Mutating a nanobody against a Microbacterium DUF2383 domain-containing protein

A methionine sat in the middle of the helical site on this target, a DUF2383 domain-containing protein from an unclassified Microbacterium. Its flexible, greasy side chain belonged to a hydrophobic strip with lysines toward one end and glutamates toward the other.

Target sequence: MNAQPERDPAKQLVTAKMLVAMFEAQLTEYADMSDHDRENTERGQDLTQRLPGLHQGHTHWTQRVKDLEHHITHTTSDTA

Starting nanobody: QVQLVESGGGVVQTGDSLMLSCTVSGHTSSALIVGWFRQTPRKQREFVAAIAWEVGPSIYGNSVKGRFTVSRDNAKNMVYLRMNSLKPEDTAVYFCAVLNDSGTNILRSRSYSYWGQGTQVTVSS

The two are predicted to dock like this:
């Protein structure tokens, strides 16, 4: 019996989807900037510096979503 | 069926604040994500903000970050969008929506299955 919120796969999935969205919004912001703004604004310089970490986070949480969806599907099938 | 009803829209001046409400009913799970979108007549729906029903971060569109705050009151089945420092560019119909079970991309309106009717916000110069 799973009583803990952080162990509830459905709630974990919500959190993972929100994190994917957070990374994707920043990657989209960067992609929409001109080269001039990337180089010459505080925000552009910050995103440029963090870009490898943004890609890593997006990849990690995207995979976590897939793993959680797979787990939920197989757990539901086992209990049917 | 999940049902959503927006309220609180109106006509305000540049620099004003306004709070929109979204009543969310008919849900059977607390694992919901509620999003706010806005639309002008010639554009696709633009992502504004999203909040999880119980836990998790709030997510904001880049054009509203720092000015808008999304919140919830689960006891009243309500999600709120507080809009500060309003600009004419914020003029739109605002919709609340619930992410579908298979929806992965929170930022895309196509990921949402259940929509409210929309409420008009008009910001005068």
């Amino acid at each position: 019996m799973n009583a803990q919120p952080e162990r509830d796969p459905a709630k974990q999935l919500v959190t993972a989807k929100m994190l994917v969205a957070m990374f994707e919004a920043q990657l989209t912001e960067y992609a929409d900037m001109s080269d001039h703004d990337r180089e010459n604004t505080e925000r552009g310089q910050d995103l440029t510096q963090r870009l490898p970490g943004l890609h890593q986070g997006h990849t990690h949480w995207t995979q976590r979503v897939k793993d959680l969806e797979h787990h939920i599907t197989h757990t539901t099938s086992d209990t049917a | 069926q999940v049902q959503l009803v927006e309220s609180g829209g109106g006509v305000v001046q540049t620099g004003d604040s306004l709070m929109l409400s979204c009543t969310v009913s008919g849900h059977t799970s607390s694992a919901l994500i509620v999003g706010w979108f806005r639309q002008t007549p010639r554009k696709q729906r633009e992502f504004v903000a999203a909040i999880a029903w119980e836990v998790g971060p709030s997510i904001y569109g880049n054009s509203v970050k720092g000015r808008f705050t999304v919140s919830r009151d689960n006891a009243k089945n309500m999600v709120y969008l507080r809009m500060n420092s309003l600009k004419p560019e914020d003029t739109a119909v605002y919709f609340c929506a619930v992410l579908n079970d298979s929806g992965t991309n929170i930022l895309r309106s196509r990921s949402y299955s259940y929509w409210g009717q929309g409420t008009q916000v008009t910001v005068s110069s």

Every structure and binding outcome here was predicted by computation, and none was measured. Numbering runs sequentially along each chain, with no antibody scheme applied.

That methionine was target Met18, and the starting binder surrounded it with Ile33 from CDR1, Pro57 and Ile59 from CDR2, and Ile106 from CDR3. On either side, binder Glu54 formed a salt bridge with target Lys11, and binder Asn105 hydrogen-bonded to target Glu24. A script chose the mutations, making each candidate from the best design so far, which I call the template.

1. The model suggested that Leu32 to Pro left affinity for the target far lower than before. This CDR1 leucine had no steady contact with the target, yet the candidate could not be placed with confidence. Proline restricts the backbone and might have disturbed the neighbouring binder residues Ala31 and Ile33, but the contacts did not explain the result. The starting design remained the template.

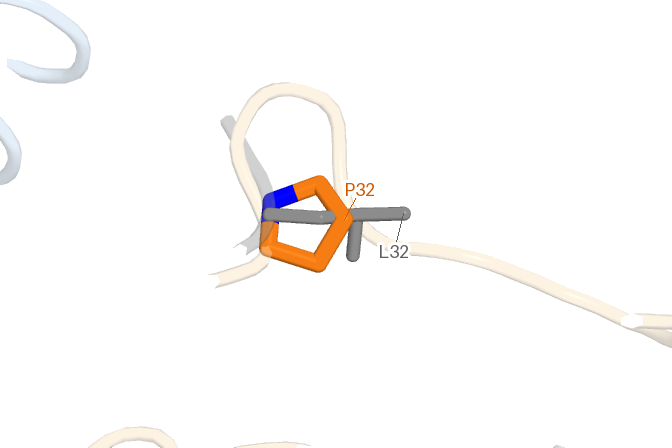
Leu32 to Pro, with the old side chain in gray and the new one in orange; target residues, blue in these close-ups, were too distant to be drawn. Dashes in these pictures mark polar contacts in a single prediction; the text follows the consensus of the predictions, so the two can differ.

2. Predicted binding after Glu54 to Gln was weaker. The CDR2 glutamate had paired with target Lys11, and with glutamine there was no reliable binding arrangement. Glutamine is nearly the same size but neutral, so the negative charge was probably what mattered. Glu54 stayed.

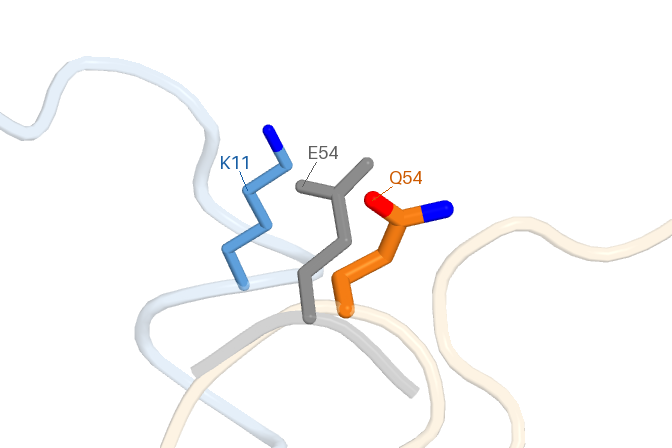
Binder Glu54 to Gln, shown with target Lys11.

3. Gly103 to Ser came back with computed affinity about level. Both residues hydrogen-bonded to target Lys17 through the CDR3 backbone, an interaction that needs no particular side chain, which may be why the swap was tolerated. Binder Asp101 added its own backbone hydrogen bond to that lysine without evident benefit, and the mutation was not kept.

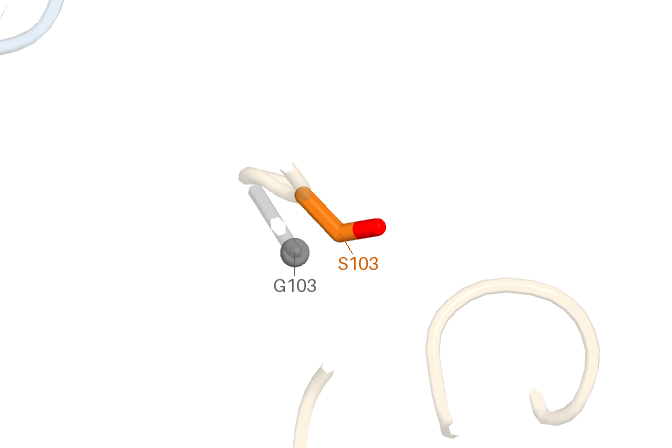
Binder Gly103 to Ser, with no target residue near enough to be drawn.

4. Pro57 to Leu was a predicted gain for binding. Proline in this CDR2 position had touched only target Met18, whereas leucine also reached Thr15. Elsewhere, binder Ala52 came against Met18 while Ile33 lost touch with it, and binder Glu54 settled against target Lys11. A longer nonpolar side chain plausibly covered more of the helix face, although freeing the backbone from proline may also have helped. This candidate became the template.

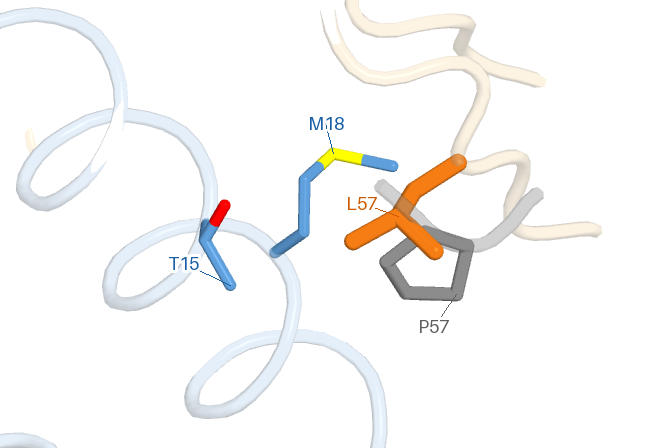
Binder Pro57 to Leu, shown with target Thr15 and Met18.

5. According to the model, Leu99 to Phe left affinity higher than before. The CDR3 leucine had only grazed target Lys17, while phenylalanine rested against it. Lysine has a long hydrocarbon stem beneath its charge, and a broad aromatic ring likely made better use of that surface. Phe99 joined Leu57 in the template.

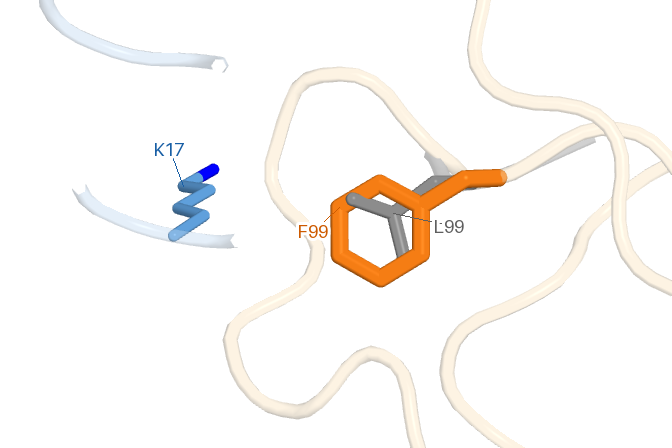
Binder Leu99 to Phe, shown with target Lys17.

6. Modelled binding after Leu57 to Ile was weaker. In the current template, Leu57 spanned target Thr15, Met18 and Met22, and isoleucine lost Met22. The isomers are similarly hydrophobic, but isoleucine branches closer to the backbone, so shape was the likely difference. Leucine was retained.

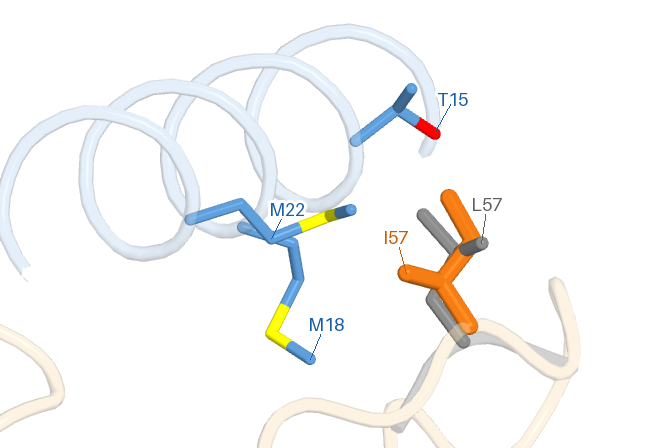
Binder Leu57 to Ile, shown with target Thr15, Met18 and Met22.

7. Ser58 to Gly sent predicted affinity sharply down. This CDR2 serine had only brushed target Met18 and Met22, and glycine still brushed Met18. Farther away, binder Asn62 lost its hydrogen bond to the backbone of target Ala25, and binder Asn105 lost its bond to Glu24. Glycine may have loosened the segment between Leu57 and Ile59 and shifted how the nanobody sat. The template did not change.

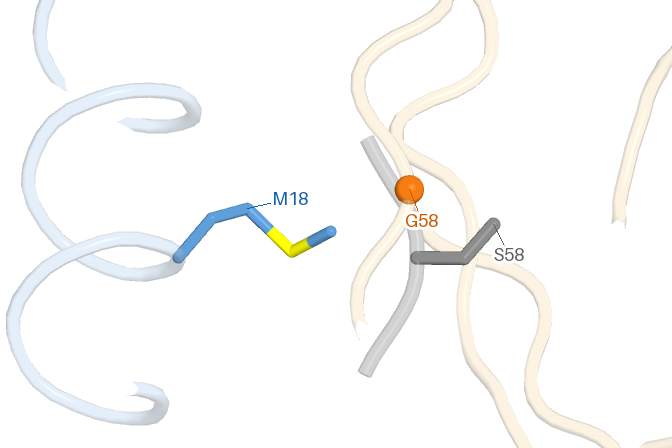
Binder Ser58 to Gly, shown with target Met18.

8. Val55 to Ile was a loss for computed binding. Valine in CDR2 had leaned on target Lys11, and isoleucine extended that contact to Val14 and Thr15. However, the salt bridge from binder Glu54 to Lys11 disappeared, as did the contact between binder Leu57 and target Met22. The added bulk seemed to gain local contact at its neighbours' expense, and Val55 stayed.

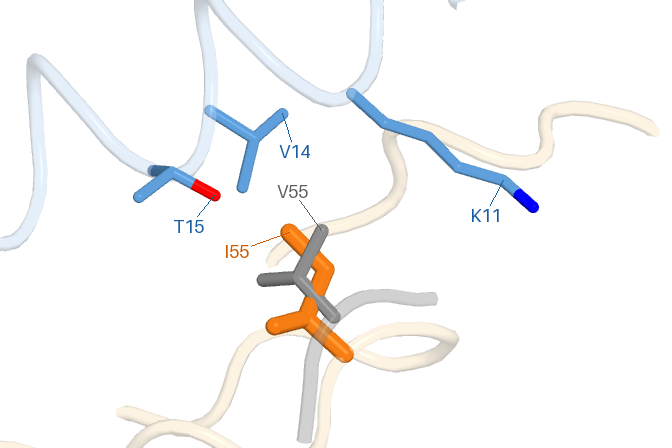
Binder Val55 to Ile, shown with target Lys11, Val14 and Thr15.

9. The model indicated that Ile59 to Tyr left affinity much lower. Isoleucine had nestled among target Met18, Ala21 and Met22, while the tyrosine candidate gave no trustworthy pose from which to read contacts. A large ring tipped with a hydroxyl probably fitted poorly in this compact, nonpolar spot. The mutation was dropped.

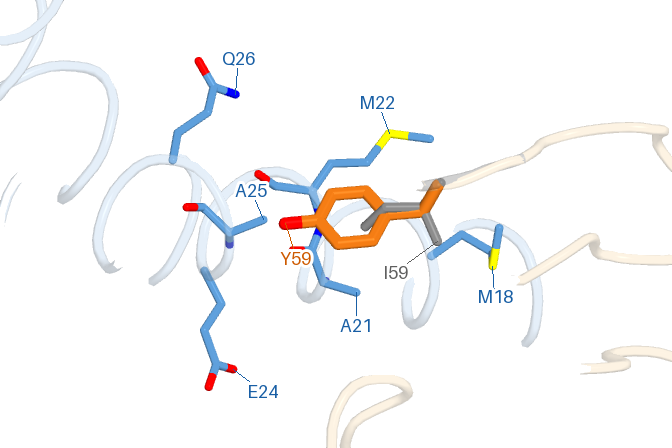
Binder Ile59 to Tyr, laid onto the template's pose, with target Met18, Ala21, Met22, Glu24, Ala25 and Gln26.

10. Predicted binding after Leu32 to Pro, now made on the template carrying Leu57 and Phe99, was stronger. Neither residue at position 32 made steady target contact, and the only change elsewhere was that binder Glu54 lost its close packing against target Lys11 while keeping the salt bridge. The contacts did not explain the gain. Since the same mutation had fared very badly in candidate 1, its effect apparently depended on the rest of the binder, perhaps through the shape of CDR1. Pro32 was carried forward.

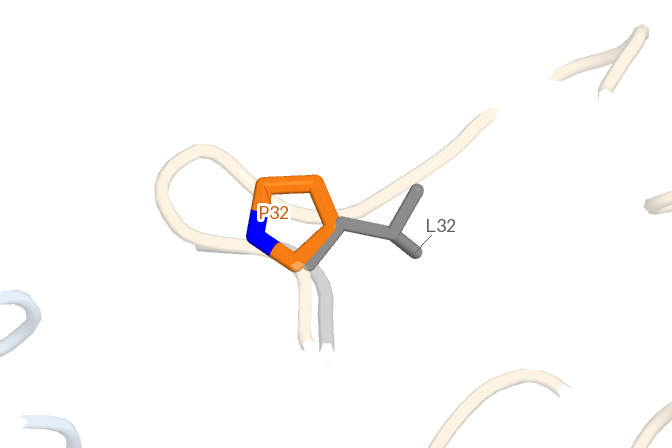
Binder Leu32 to Pro, with no target residue close enough to appear.

11. Leu57 to Val came back with modelled affinity down. Valine held on to target Met18 but gave up Thr15 and Met22, and binder Ile59 also lost contact with target Ala21. The side chain was still hydrophobic but seemed too short to span these turns of the helix. The template kept Leu57.

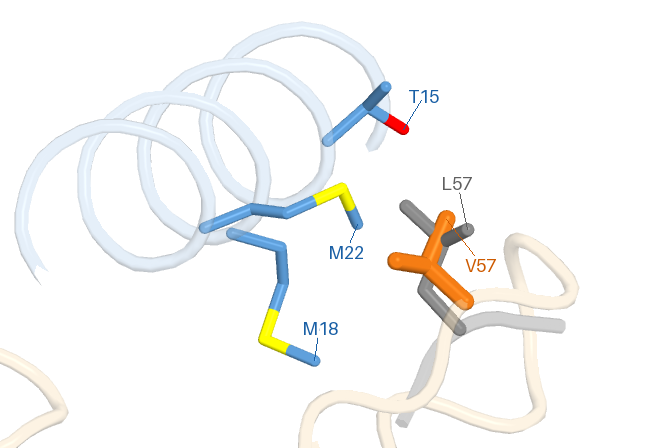
Binder Leu57 to Val, shown with target Thr15, Met18 and Met22.

12. Asn105 to Arg was about binding-neutral in the prediction. The hydrogen bond from this CDR3 position to target Glu24 became a salt bridge. The cost of desolvating the charges and ordering a long side chain can offset such an attraction, which may have happened here. Asn105 remained.

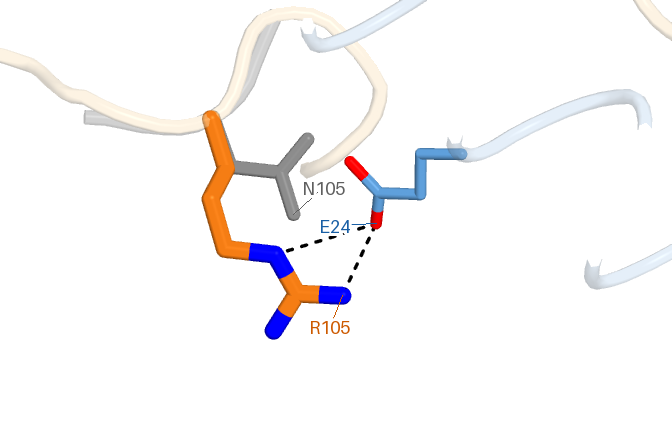
Binder Asn105 to Arg, shown with target Glu24.

13. The model suggested that Val55 to Met left affinity far below the template's. Methionine kept the contact with target Lys11 and added Val14, and binder Glu54 pressed against Lys11 again, but binder Leu57 came away from target Met22. Isoleucine at position 55 had cost that same contact, so larger residues here may have nudged CDR2 out of its preferred seat. The candidate was set aside.

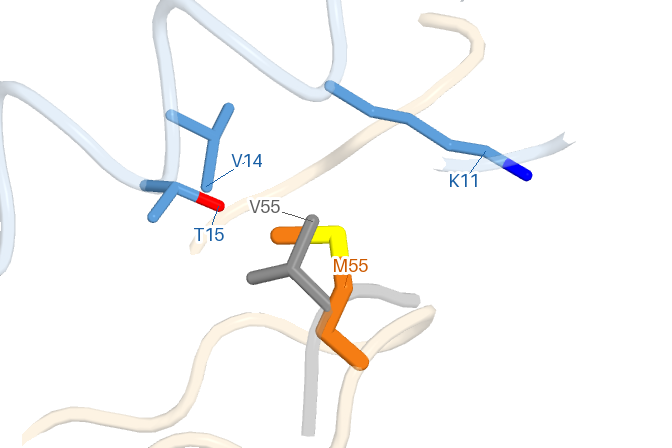
Binder Val55 to Met, shown with target Lys11, Val14 and Thr15.

14. Computed binding after Ala50 to Leu was much weaker. The CDR2 alanine had scarcely reached target Met18, and leucine made firm contact with it. Meanwhile, binder Leu57 lost target Thr15, and Asn62 in the binder's framework lost both its hydrogen bond to the Ala25 backbone and its contact with Glu29. Leucine probably acted as a wedge where there was little spare room. Ala50 was kept.

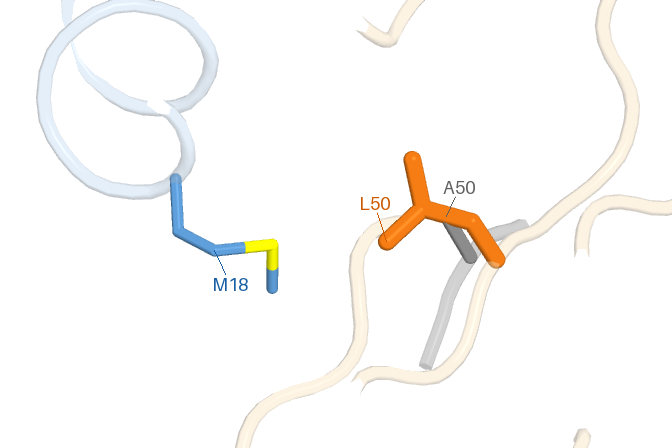
Binder Ala50 to Leu, shown with target Met18.

15. Leu57 to Asn brought expected affinity steeply down. Asparagine touched target Met18 but no longer Thr15 or Met22. Binder Ala52 lost Met18, binder Phe99 lost target Lys17, and binder Glu54 traded its salt bridge with Lys11 for simple packing. Asparagine resembles leucine in outline, so its polar amide was the likely mismatch on this greasy surface. Leu57 stayed in the template.

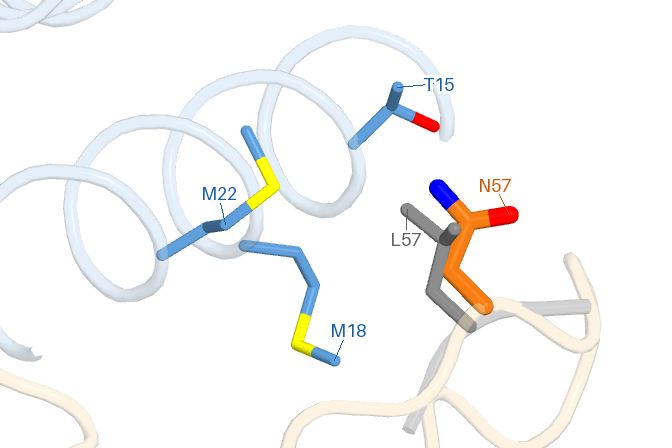
Binder Leu57 to Asn, shown with target Thr15, Met18 and Met22.

16. Ile33 to Leu was a large predicted loss for binding. The CDR1 isoleucine had rested on target Val14, and with leucine the model found no dependable placement. Branching next to the backbone may have mattered for the fit or for supporting the loop, though there were no reliable new contacts to confirm this. The mutation was not adopted.

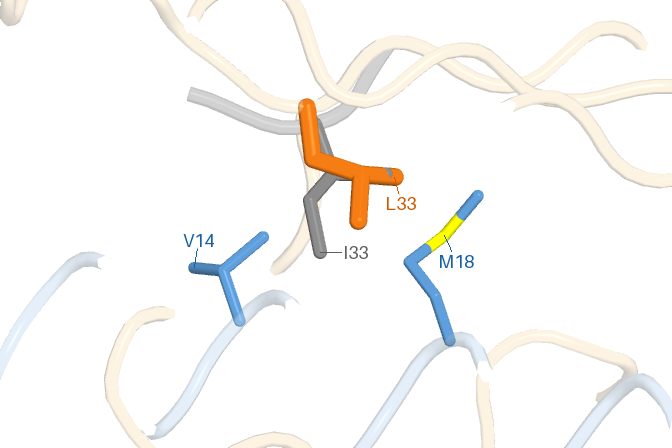
Binder Ile33 to Leu, laid onto the template's pose, with target Val14 and Met18.

The best design overall was candidate 10, which combined Leu32 to Pro, Pro57 to Leu and Leu99 to Phe. It was predicted to bind far better than the starting nanobody, and its interface was modelled with confidence.

Final sequence: QVQLVESGGGVVQTGDSLMLSCTVSGHTSSAPIVGWFRQTPRKQREFVAAIAWEVGLSIYGNSVKGRFTVSRDNAKNMVYLRMNSLKPEDTAVYFCAVFNDSGTNILRSRSYSYWGQGTQVTVSS

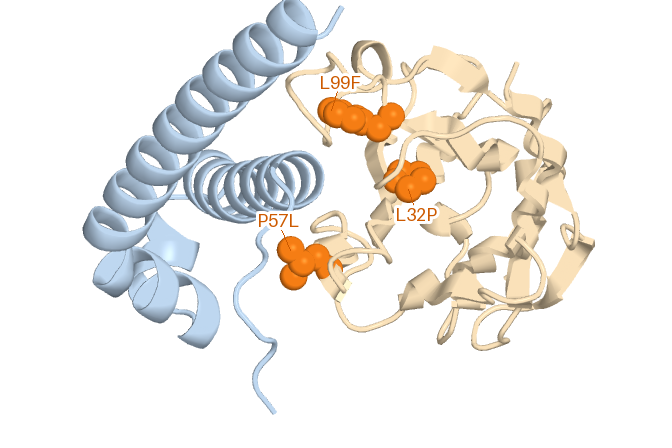
The whole final complex, with the target in pale blue, the binder in pale orange, and the side chains of binder Pro32, Leu57 and Phe99 as orange spheres.

For this target, the predictions favored a closely fitted hydrophobic cover over Met18 and its neighbours. Binder Leu57 spanned target Thr15, Met18 and Met22, and did better than proline, isoleucine, valine or asparagine. Isoleucine was preferred to the alternatives tried at binder positions 33 and 59, and an aromatic Phe99 suited target Lys17. Binder Ala52, Ile106 and Leu107 completed the cover but were never varied.

Around that core, the predictions favored a negative charge at binder position 54, facing target Lys11. Either asparagine or arginine at position 105 served target Glu24, and either glycine or serine at 103 kept the backbone bond to Lys17. Pro32 helped only in the template that already held Leu57 and Phe99.

The binder changes to avoid, by these predictions, were extra bulk at positions 50, 55 and 59, glycine at 58, and a short, beta-branched or polar residue at 57. At positions 50 and 55, larger side chains touched more of the target while contacts elsewhere were lost, so the model favored the smaller Ala50 and Val55.